Replacements in a nanobody against a cyanobacterial nucleotidyltransferase

The target is a nucleotidyltransferase domain-containing protein from Cyanophyceae, and the sequence used may cover just one domain. The binder is a nanobody of 124 residues, numbered sequentially along its chain rather than by an antibody scheme.

Target sequence: MLKNIKLPMVEIAQFCQRWNLTEFALFGSVLRDDFCSDSSDIDVMIQFHPDAYAAFKGLDYFGALDQMEAELKSLFARDVDIIVRSSIEKSPNYLRRREILSTAKVIYDSSGSSRSV

Starting nanobody: EVQLVESGGGLVRAGGSLRLSCAASLRTLNDRRAVMGWFRQDPGKEREFVAAIRLRGYNPSYPDSVKGRFTISKDNARNAVYLQMNNLKPEDTAVYYCAVGRRLSGNTSNVDYWGQGTQVTVSS

Predicted structure:
């Protein structure tokens, strides 16, 4: 359980299902002691299912990300910054890629992890 | 007002590389949803999406025609984006335009600001 925020697990799972996500993970300061409860954004890493375009309902990629962040802002009561796992895996910035991928905490995984929580 | 200044265009042989730069004047780009990127245009055709990235976070987007060959990156301290173009082909020859908007994708209706363009010519 995270000490910096209370996780609304049912709402997170519903969000992931609506957007056809295969993964939802937290990373960054929300996992660390330097998280500022009144000012820090929440960093989220997601992964889209290959067929996710149907869930965009006509929004383009950036429009979908904007809408997702707006929904998560309502859910977490603070700004949320989304990155996509497949994009960061291809990033040429090795140190940032390694740090995010090695420290991210997966809290939803459609392969079956959500049922074991 | 926003000015976009492109640089880095030129002539290169097929298989070569170029790096385009675009710097933006700043204060109107402090929208967390702002996207910068590149379109390209052959004479007589509509502008074609090439690459874009959100200024906040790391969310690049590319069409299949350039995926794996082109990489967009940003320098938030300079409010600049860069397009590294590798393994260039003659069909990449075009005027490349820097663009700013909230939804840079396959159509140009969401572009708020355009640069003046920089010519890229790839000889066979």
């Amino acid at each position: 359980m995270l000490k910096n925020i209370k996780l609304p697990m049912v709402e997170i799972a519903q969000f992931c299902q609506r957007w056809n996500l295969t993964e939802f993970a937290l990373f960054g300061s929300v996992l660390r002691d330097d998280f500022c409860s009144d000012s820090s954004d929440i960093d989220v890493m997601i992964q889209f299912h290959p067929d996710a375009y149907a869930a965009f309902k006509g929004l383009d990629y950036f429009g979908a990300l904007d809408q997702m962040e707006a929904e998560l802002k309502s859910l977490f009561a603070r700004d949320v910054d989304i990155i996509v796992r497949s994009s960061i895996e291809k990033s040429p910035n090795y140190l940032r890629r390694r740090e995010i991928l090695s420290t991210a905490k997966v809290i939803y995984d459609s392969s079956g992890s959500s049922r074991s929580v | 007002e926003v000015q976009l200044v492109e640089s880095g265009g030129g002539l290169v042989r097929a298989g070569g590389s170029l790096r385009l730069s675009c710097a933006a004047s700043l204060r109107t780009l402090n929208d967390r949803r702002a996207v910068m990127g590149w379109f390209r245009q052959d004479p007589g055709k509509e502008r074609e999406f090439v690459a874009a990235i959100r200024l906040r976070g790391y969310n690049p987007s590319y069409p299949d025609s350039v995926k794996g060959r082109f990489t967009i990156s940003k320098d938030n301290a300079r409010n600049a984006v860069y397009l590294q173009m590798n393994n260039l082909k003659p069909e990449d020859t075009a005027v490349y335009y820097c663009a700013v908007g909230r939804r840079l994708s396959g159509n140009t209706s969401n572009v708020d600001y355009w640069g003046q363009g920089t010519q890229v010519t790839v000889s066979s």

The site on the target includes a helix bearing Y61, F62, L65, D66 and E69, with D60 in the loop before it. A strand runs from V80 to V84, with the acidic D41 and D79 nearby, and leads on toward S87, I88 and S91. All structures and binding outcomes here are computational estimates, and none has been measured. Each step starts from the best design so far and is compared with it.

Step 1. R56H changes a CDR2 arginine that forms salt bridges with target D41 and D81. The predicted effect on target engagement is negligible. The histidine still lies against D81 and hydrogen bonds to it, but the salt bridges are gone, and binder S105 no longer rests on target D60. The remaining bond may be enough to compensate. The design keeps R56.

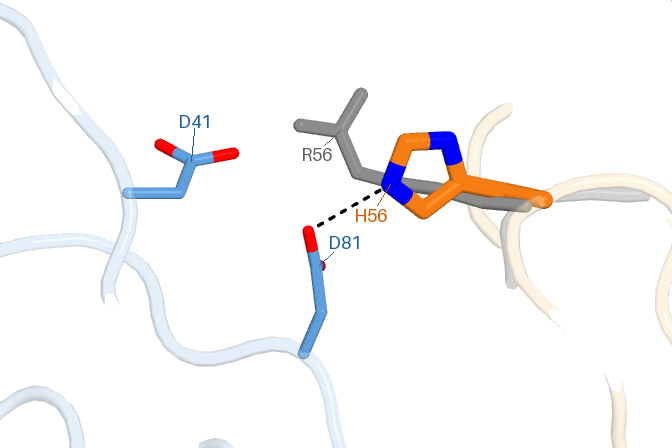
R56H beside target D41 and D81, with the old side chain in gray, the new one in orange and target residues in blue. Dashes in these pictures mark polar contacts in a single prediction; the text goes by what most predictions agree on, which may be fewer bonds.

Step 2. G57K adds a long, positive side chain at a CDR2 glycine that has no steady contact with the target. The variant is predicted to be a worse binder. The model cannot place it reliably, so there are no contacts to explain the drop, and the replacement is set aside.

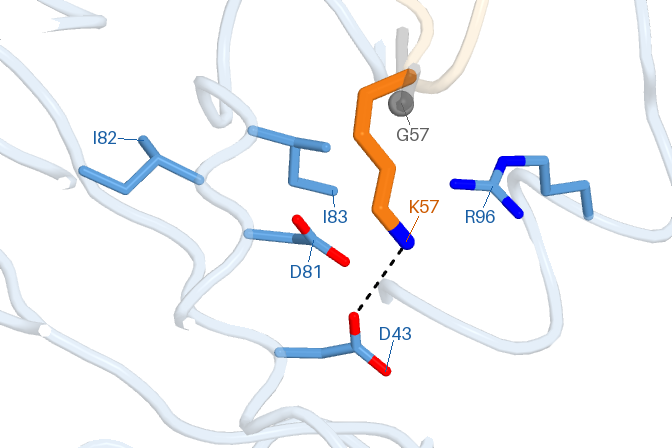
G57K with target D43, D81, I82, I83 and R96.

Step 3. V35I adds one carbon to a CDR1 valine that sits against target F62. Benchmarked against the best design so far, the variant ranks lower for predicted binding. No dependable pose emerges. The fit around the phenyl ring may leave little room for a larger side chain, and V35 stays.

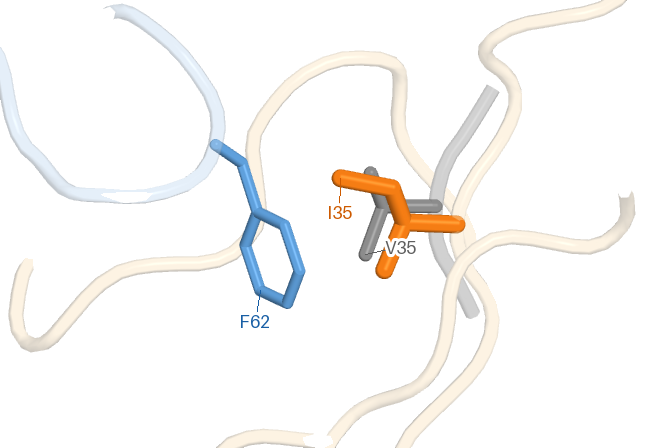
V35I beside target F62.

Step 4. T108V swaps a hydroxyl for a methyl at a CDR3 position with no lasting target contact. Under T108V, the modelled interface becomes neither stronger nor weaker. The valine also stays clear of the target, while binder S105 shifts its packing from target D60 to F62. A similarly shaped residue away from the interface seems to matter little, and it is not carried forward.

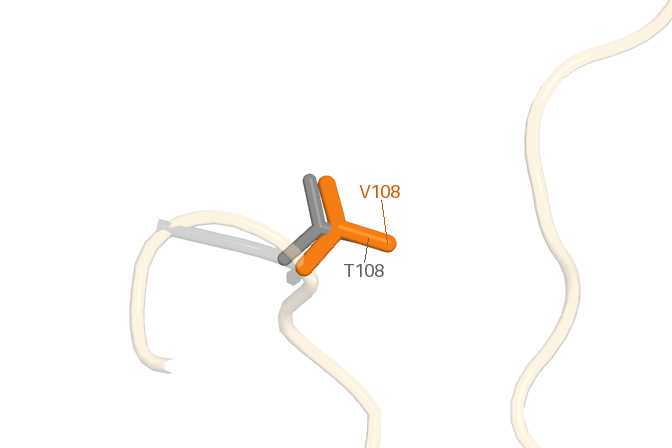
T108V, with no target residue close enough to be drawn.

Step 5. R103K replaces a CDR3 arginine that lies against target D60 and G63. Predicted target engagement is reduced, and the complex has no trustworthy pose. Lysine keeps the charge, so the position probably also depends on arginine's reach or its flat guanidinium group. R103 is retained.

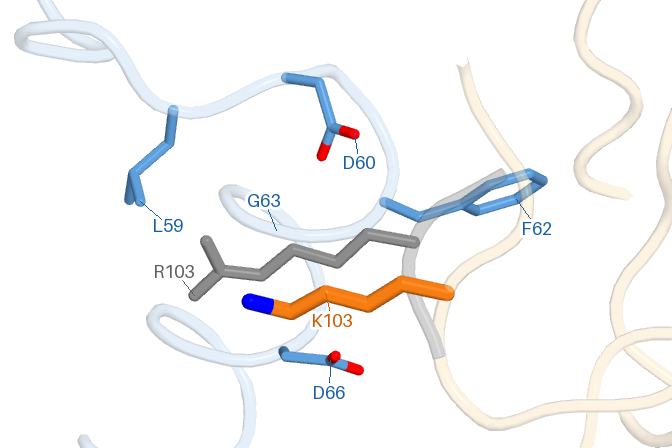
R103K with target L59, D60, F62, G63 and D66.

Step 6. N107G removes the side chain of a CDR3 asparagine that makes no steady target contact. The prediction is a better binder. The glycine does not engage the target either, but its neighbors do: binder R103 and S105 now lean on target F62, S105 gives up its packing against D60, and the backbone of binder G106 hydrogen bonds to D60. Glycine permits backbone angles that other residues disfavor, which may let the loop settle against the helix. N107G is carried forward.

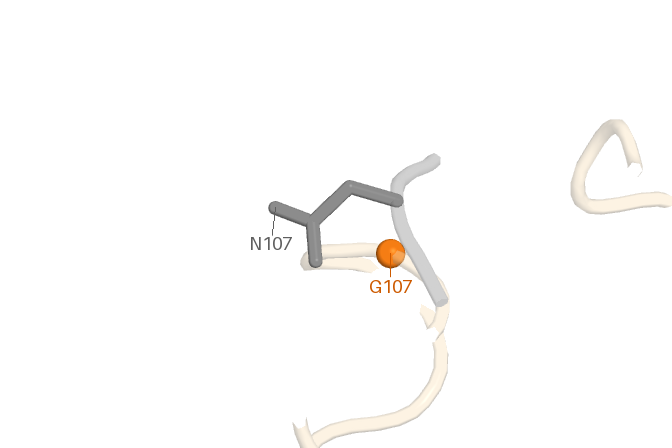
N107G, with no target residue near enough to show.

Step 7. G57K returns, now alongside N107G, at a glycine that still has no steady target contact. Against the best design so far, it ranks higher for predicted binding. The lysine forms a salt bridge with target D43 and lies along D81. Pairing with this acidic patch apparently outweighs the nearby like charge of target R96. The contrast with step 2 shows that a replacement can depend on its background; perhaps the altered CDR3 steadies a pose that the lysine can use. G57K is kept.

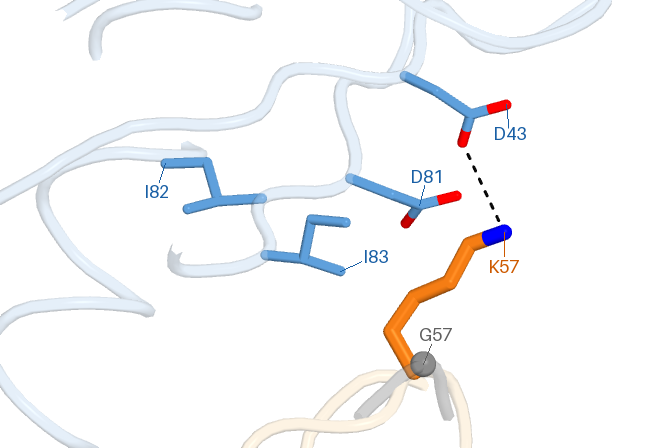
G57K with target D43, D81, I82 and I83.

Step 8. Y58F/P60T/T108V combines two CDR2 replacements with one in CDR3. Binder Y58 rests on target S87, I88, S91 and P92, binder P60 rests on S87, and T108 has no steady partner. The interface is expected to become much weaker. No reliable pose is found, and this step alone cannot apportion the loss among the missing hydroxyl, the loss of proline's rigidity and the CDR3 change. None is kept.

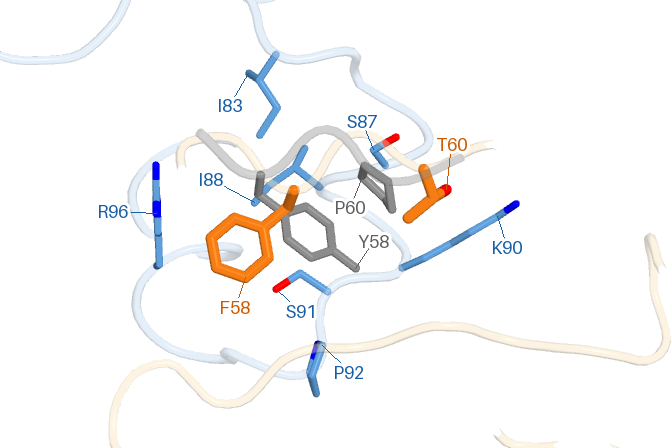
Y58F and P60T with target I83, S87, I88, K90, S91, P92 and R96.

Step 9. Y58F alone removes only the hydroxyl from the ring that lies on target S87, I88, S91 and P92. Computed target engagement is sharply reduced, again without a credible pose. This replacement is enough to produce a loss like that of step 8, which leaves the effect of P60T unknown. The hydroxyl may suit this partly polar surface, although no specific hydrogen bond accounts for the result. Y58 stays.

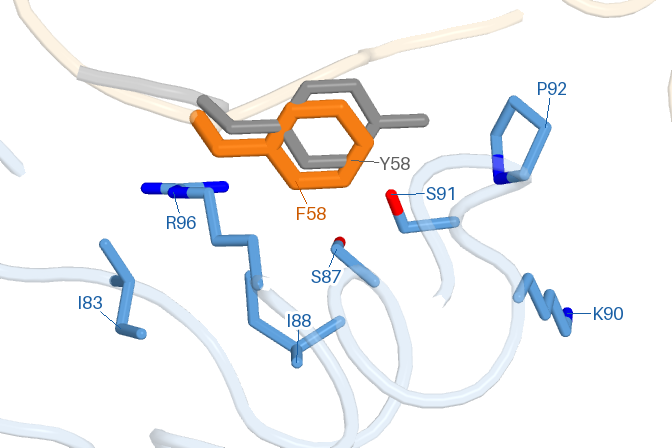
Y58F with target I83, S87, I88, K90, S91, P92 and R96.

Step 10. V35Y/K57N/S61W changes the valine on target F62, the lysine paired with target D43, and a CDR2 serine against target Y61 and F62. The variant is predicted to be a far worse binder. The tryptophan spreads over target F56, G58, Y61 and F62, but the tyrosine finds no steady contact. The asparagine touches target I83 and hydrogen bonds to R96, giving up the D43 salt bridge. Elsewhere, binder R33 moves from target D66 to E69, binder F49 meets target L59, and binder N59 bonds to the backbone of target V84, while binder Y58 leaves I88 and P60 leaves S87. The bulky rings may shift the whole nanobody, though no single replacement can be blamed. All are dropped.

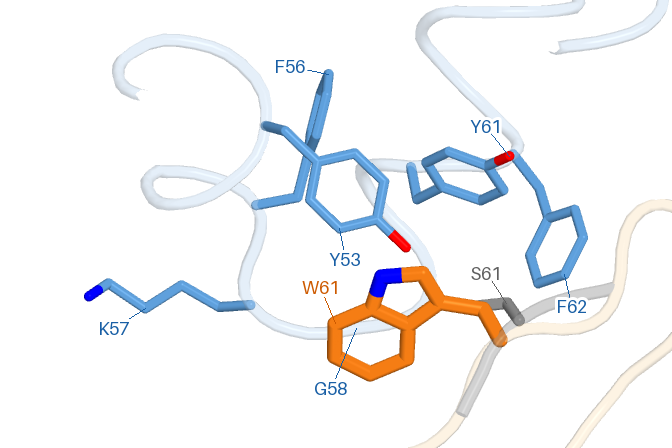
S61W with target Y53, F56, K57, G58, Y61 and F62.

Step 11. N59D puts a negative charge on a CDR2 residue that touches target L65 and hydrogen bonds to the backbone of target I82. The variant ranks far below the best design so far in predicted binding. Its pose is uncertain. Aspartate lacks asparagine's amide hydrogen donor, and a charge is probably costly next to nonpolar side chains on an acidic face. N59 is retained.

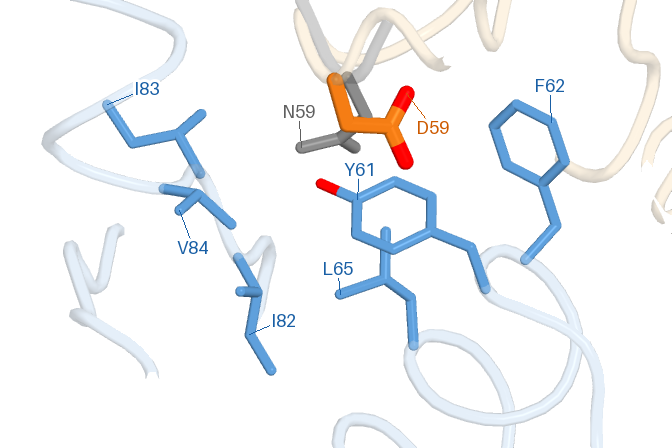
N59D, overlaid on the earlier design's pose, with target Y61, F62, L65, I82, I83 and V84.

Step 12. V35I again enlarges the valine against target F62, now with G57K and N107G present. The modelled interface becomes much weaker, and no convincing pose appears. Unlike G57K, this replacement is unfavorable in both backgrounds, which supports the idea of a snug fit at F62. V35 remains.

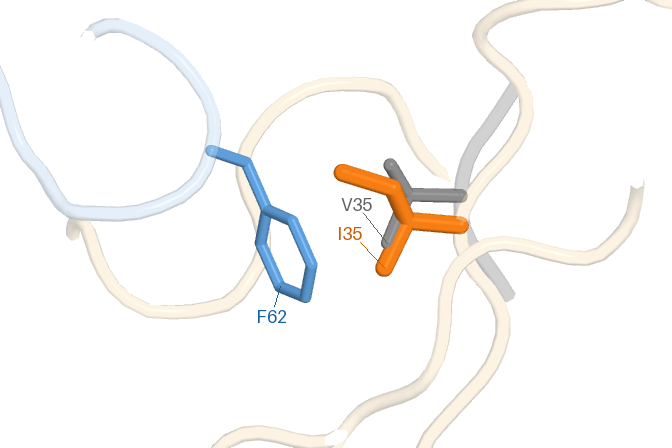
V35I next to target F62.

Step 13. S61T adds a methyl to the binder serine that meets target Y61 and F62. The predicted effect is reduced target engagement. The threonine touches the same residues, and binder S105 even gains a hydrogen bond to the backbone of target F62, so the contacts do not explain the loss. A branched side chain may fit less comfortably here. The design keeps S61.

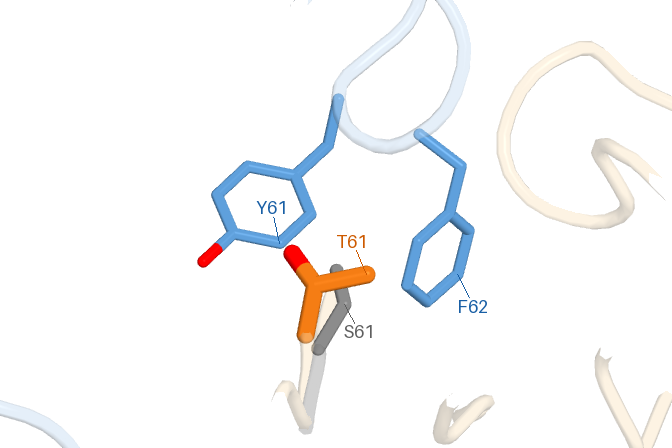
S61T beside target Y61 and F62.

Step 14. R56Q puts a neutral amide in place of the arginine paired with target D41 and D81. The prediction is a much worse binder. The glutamine holds no steady contact. Binder K57 leaves target D43 and the vicinity of R96 for salt bridges with E69 and D81, and binder R32 loses its packing against target D79. Histidine kept hold of D81 in step 1, albeit in an earlier background, so what matters may be a side chain that stays engaged with D81, more than charge alone. R56 stays.

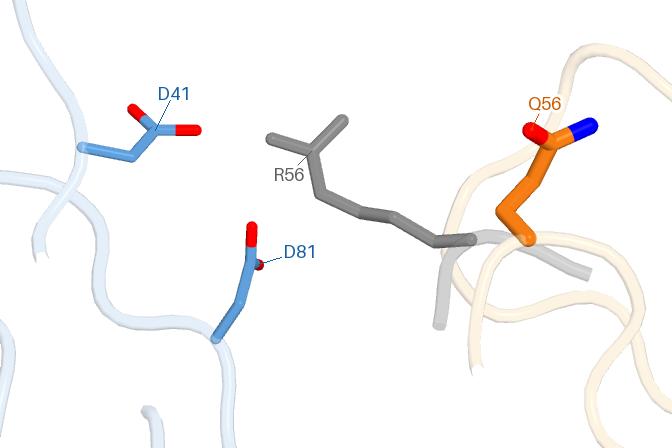
R56Q beside target D41 and D81.

Step 15. S109P places proline at a CDR3 serine with no persistent target contact. Benchmarked against the best design so far, it ranks far lower for predicted binding. The model finds no dependable pose. Proline restricts the backbone and removes its amide hydrogen, which could distort the part of the loop that does reach the target. It is discarded.

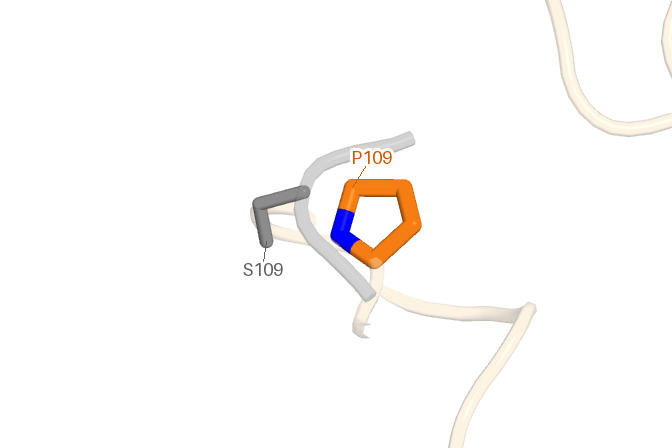
S109P, with no target residue close enough to appear.

Step 16. V35I/G106I/T108V changes the valine on target F62, the glycine whose backbone bonds to target D60, and the threonine that has no steady partner. The interface is expected to weaken greatly. I35 still meets F62, but I106 only grazes D60 and V108 stays clear. Binder K57 gains a salt bridge with target D81, while binder R54 loses target L65 and R103 loses its packing against D60. V35I was unfavorable alone and could account for the drop, so G106I cannot be judged separately. None is carried forward.

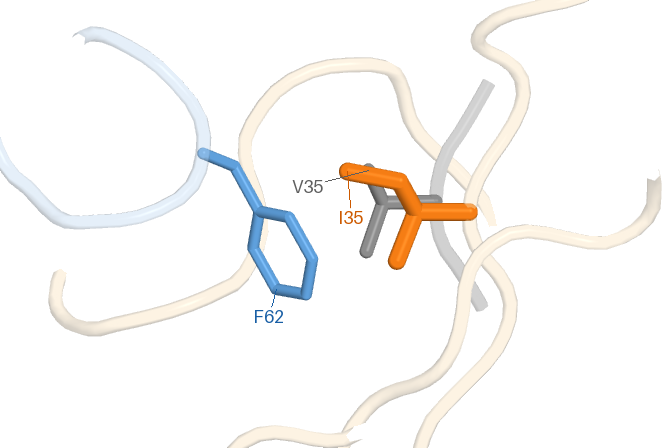
V35I with target F62.

Step 17. S105G removes a CDR3 side chain from a residue that hydrogen bonds to target D60 and the backbone of target Y61, and rests on F62. Predicted target engagement is reduced. The glycine bonds to D60 through its backbone but loses Y61 and F62, and binder R32 loses its salt bridge with target D41. This position seems to need a side chain that can both bond to the acid and touch the ring. The replacement is not kept.

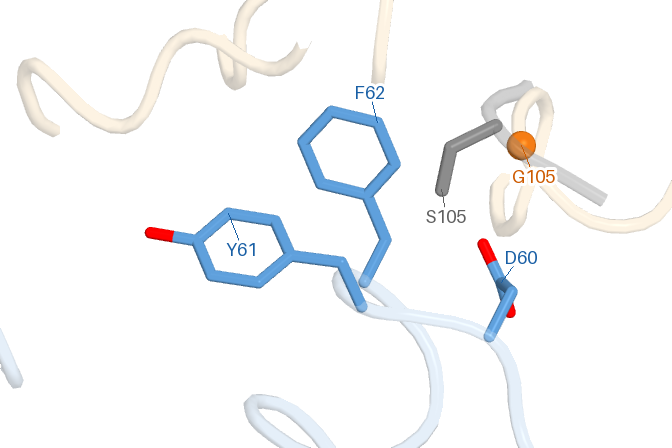
S105G with target D60, Y61 and F62.

Step 18. I53V/S105N/G106L changes a CDR2 isoleucine that only brushes target F62, the serine contacting target D60, Y61 and F62, and the glycine whose backbone bonds to D60. The variant is predicted to be a better binder. V53 remains marginal at F62. N105 hydrogen bonds to D60 and lies against both D60 and F62, and L106 rests on D60 in place of the backbone bond. Binder K57 adds contact with target I83, while binder S61 leaves target Y61 and R103 loses its packing against D60. Fuller coverage of D60 is a plausible reason for the gain, but no replacement is tested alone. All are carried forward.

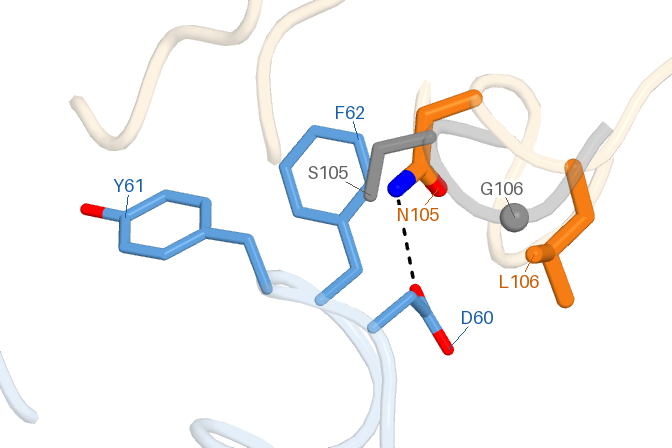
S105N and G106L with target D60, Y61 and F62.

The best design overall is I53V/G57K/S105N/G106L/N107G. Its predicted binding is far better than that of the starting nanobody, and its interface is modelled with confidence.

Final nanobody: EVQLVESGGGLVRAGGSLRLSCAASLRTLNDRRAVMGWFRQDPGKEREFVAAVRLRKYNPSYPDSVKGRFTISKDNARNAVYLQMNNLKPEDTAVYYCAVGRRLNLGTSNVDYWGQGTQVTVSS

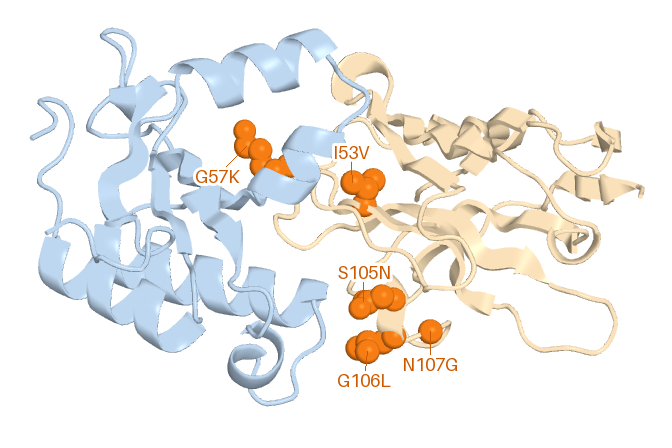
The whole final complex, with the target in pale blue, the binder in pale orange and the side chains that differ from the start as orange spheres.

The predictions favor a binder that meets this target's acids with positive side chains. In the final design, binder R32 pairs with target D41, D79 and D81, R56 with D41 and D81, K57 with D43, R54 with D66 and E69, and R103 with D60. The kind of side chain matters too. Lysine does not substitute for arginine at binder position 103, and position 56 tolerates histidine in the starting design but not glutamine in a later one. The roles of R32 and R54 rest on modelled contacts alone, since neither is replaced.

Target F62 is the nonpolar center, surrounded by binder V35, A52, R54, S61, R103 and N105. Here the predictions favor the small valine at 35 and serine at 61, with a polar side chain at 105 that also bonds to target D60. They favor a neutral asparagine at binder position 59 for the backbone of target I82, and tyrosine at 58 for target I88, S91 and P92, where binder framework residues T71 and S73 also touch P92. In CDR3, glycine at 107 helps without a steady contact of its own, while leucine at 106 is supported only as part of a combination. The changes to avoid, on these predictions, are extra bulk at binder positions 35 and 61, a negative charge at 59, loss of the hydroxyl at 58, loss of the side chain at 105, and proline at 109.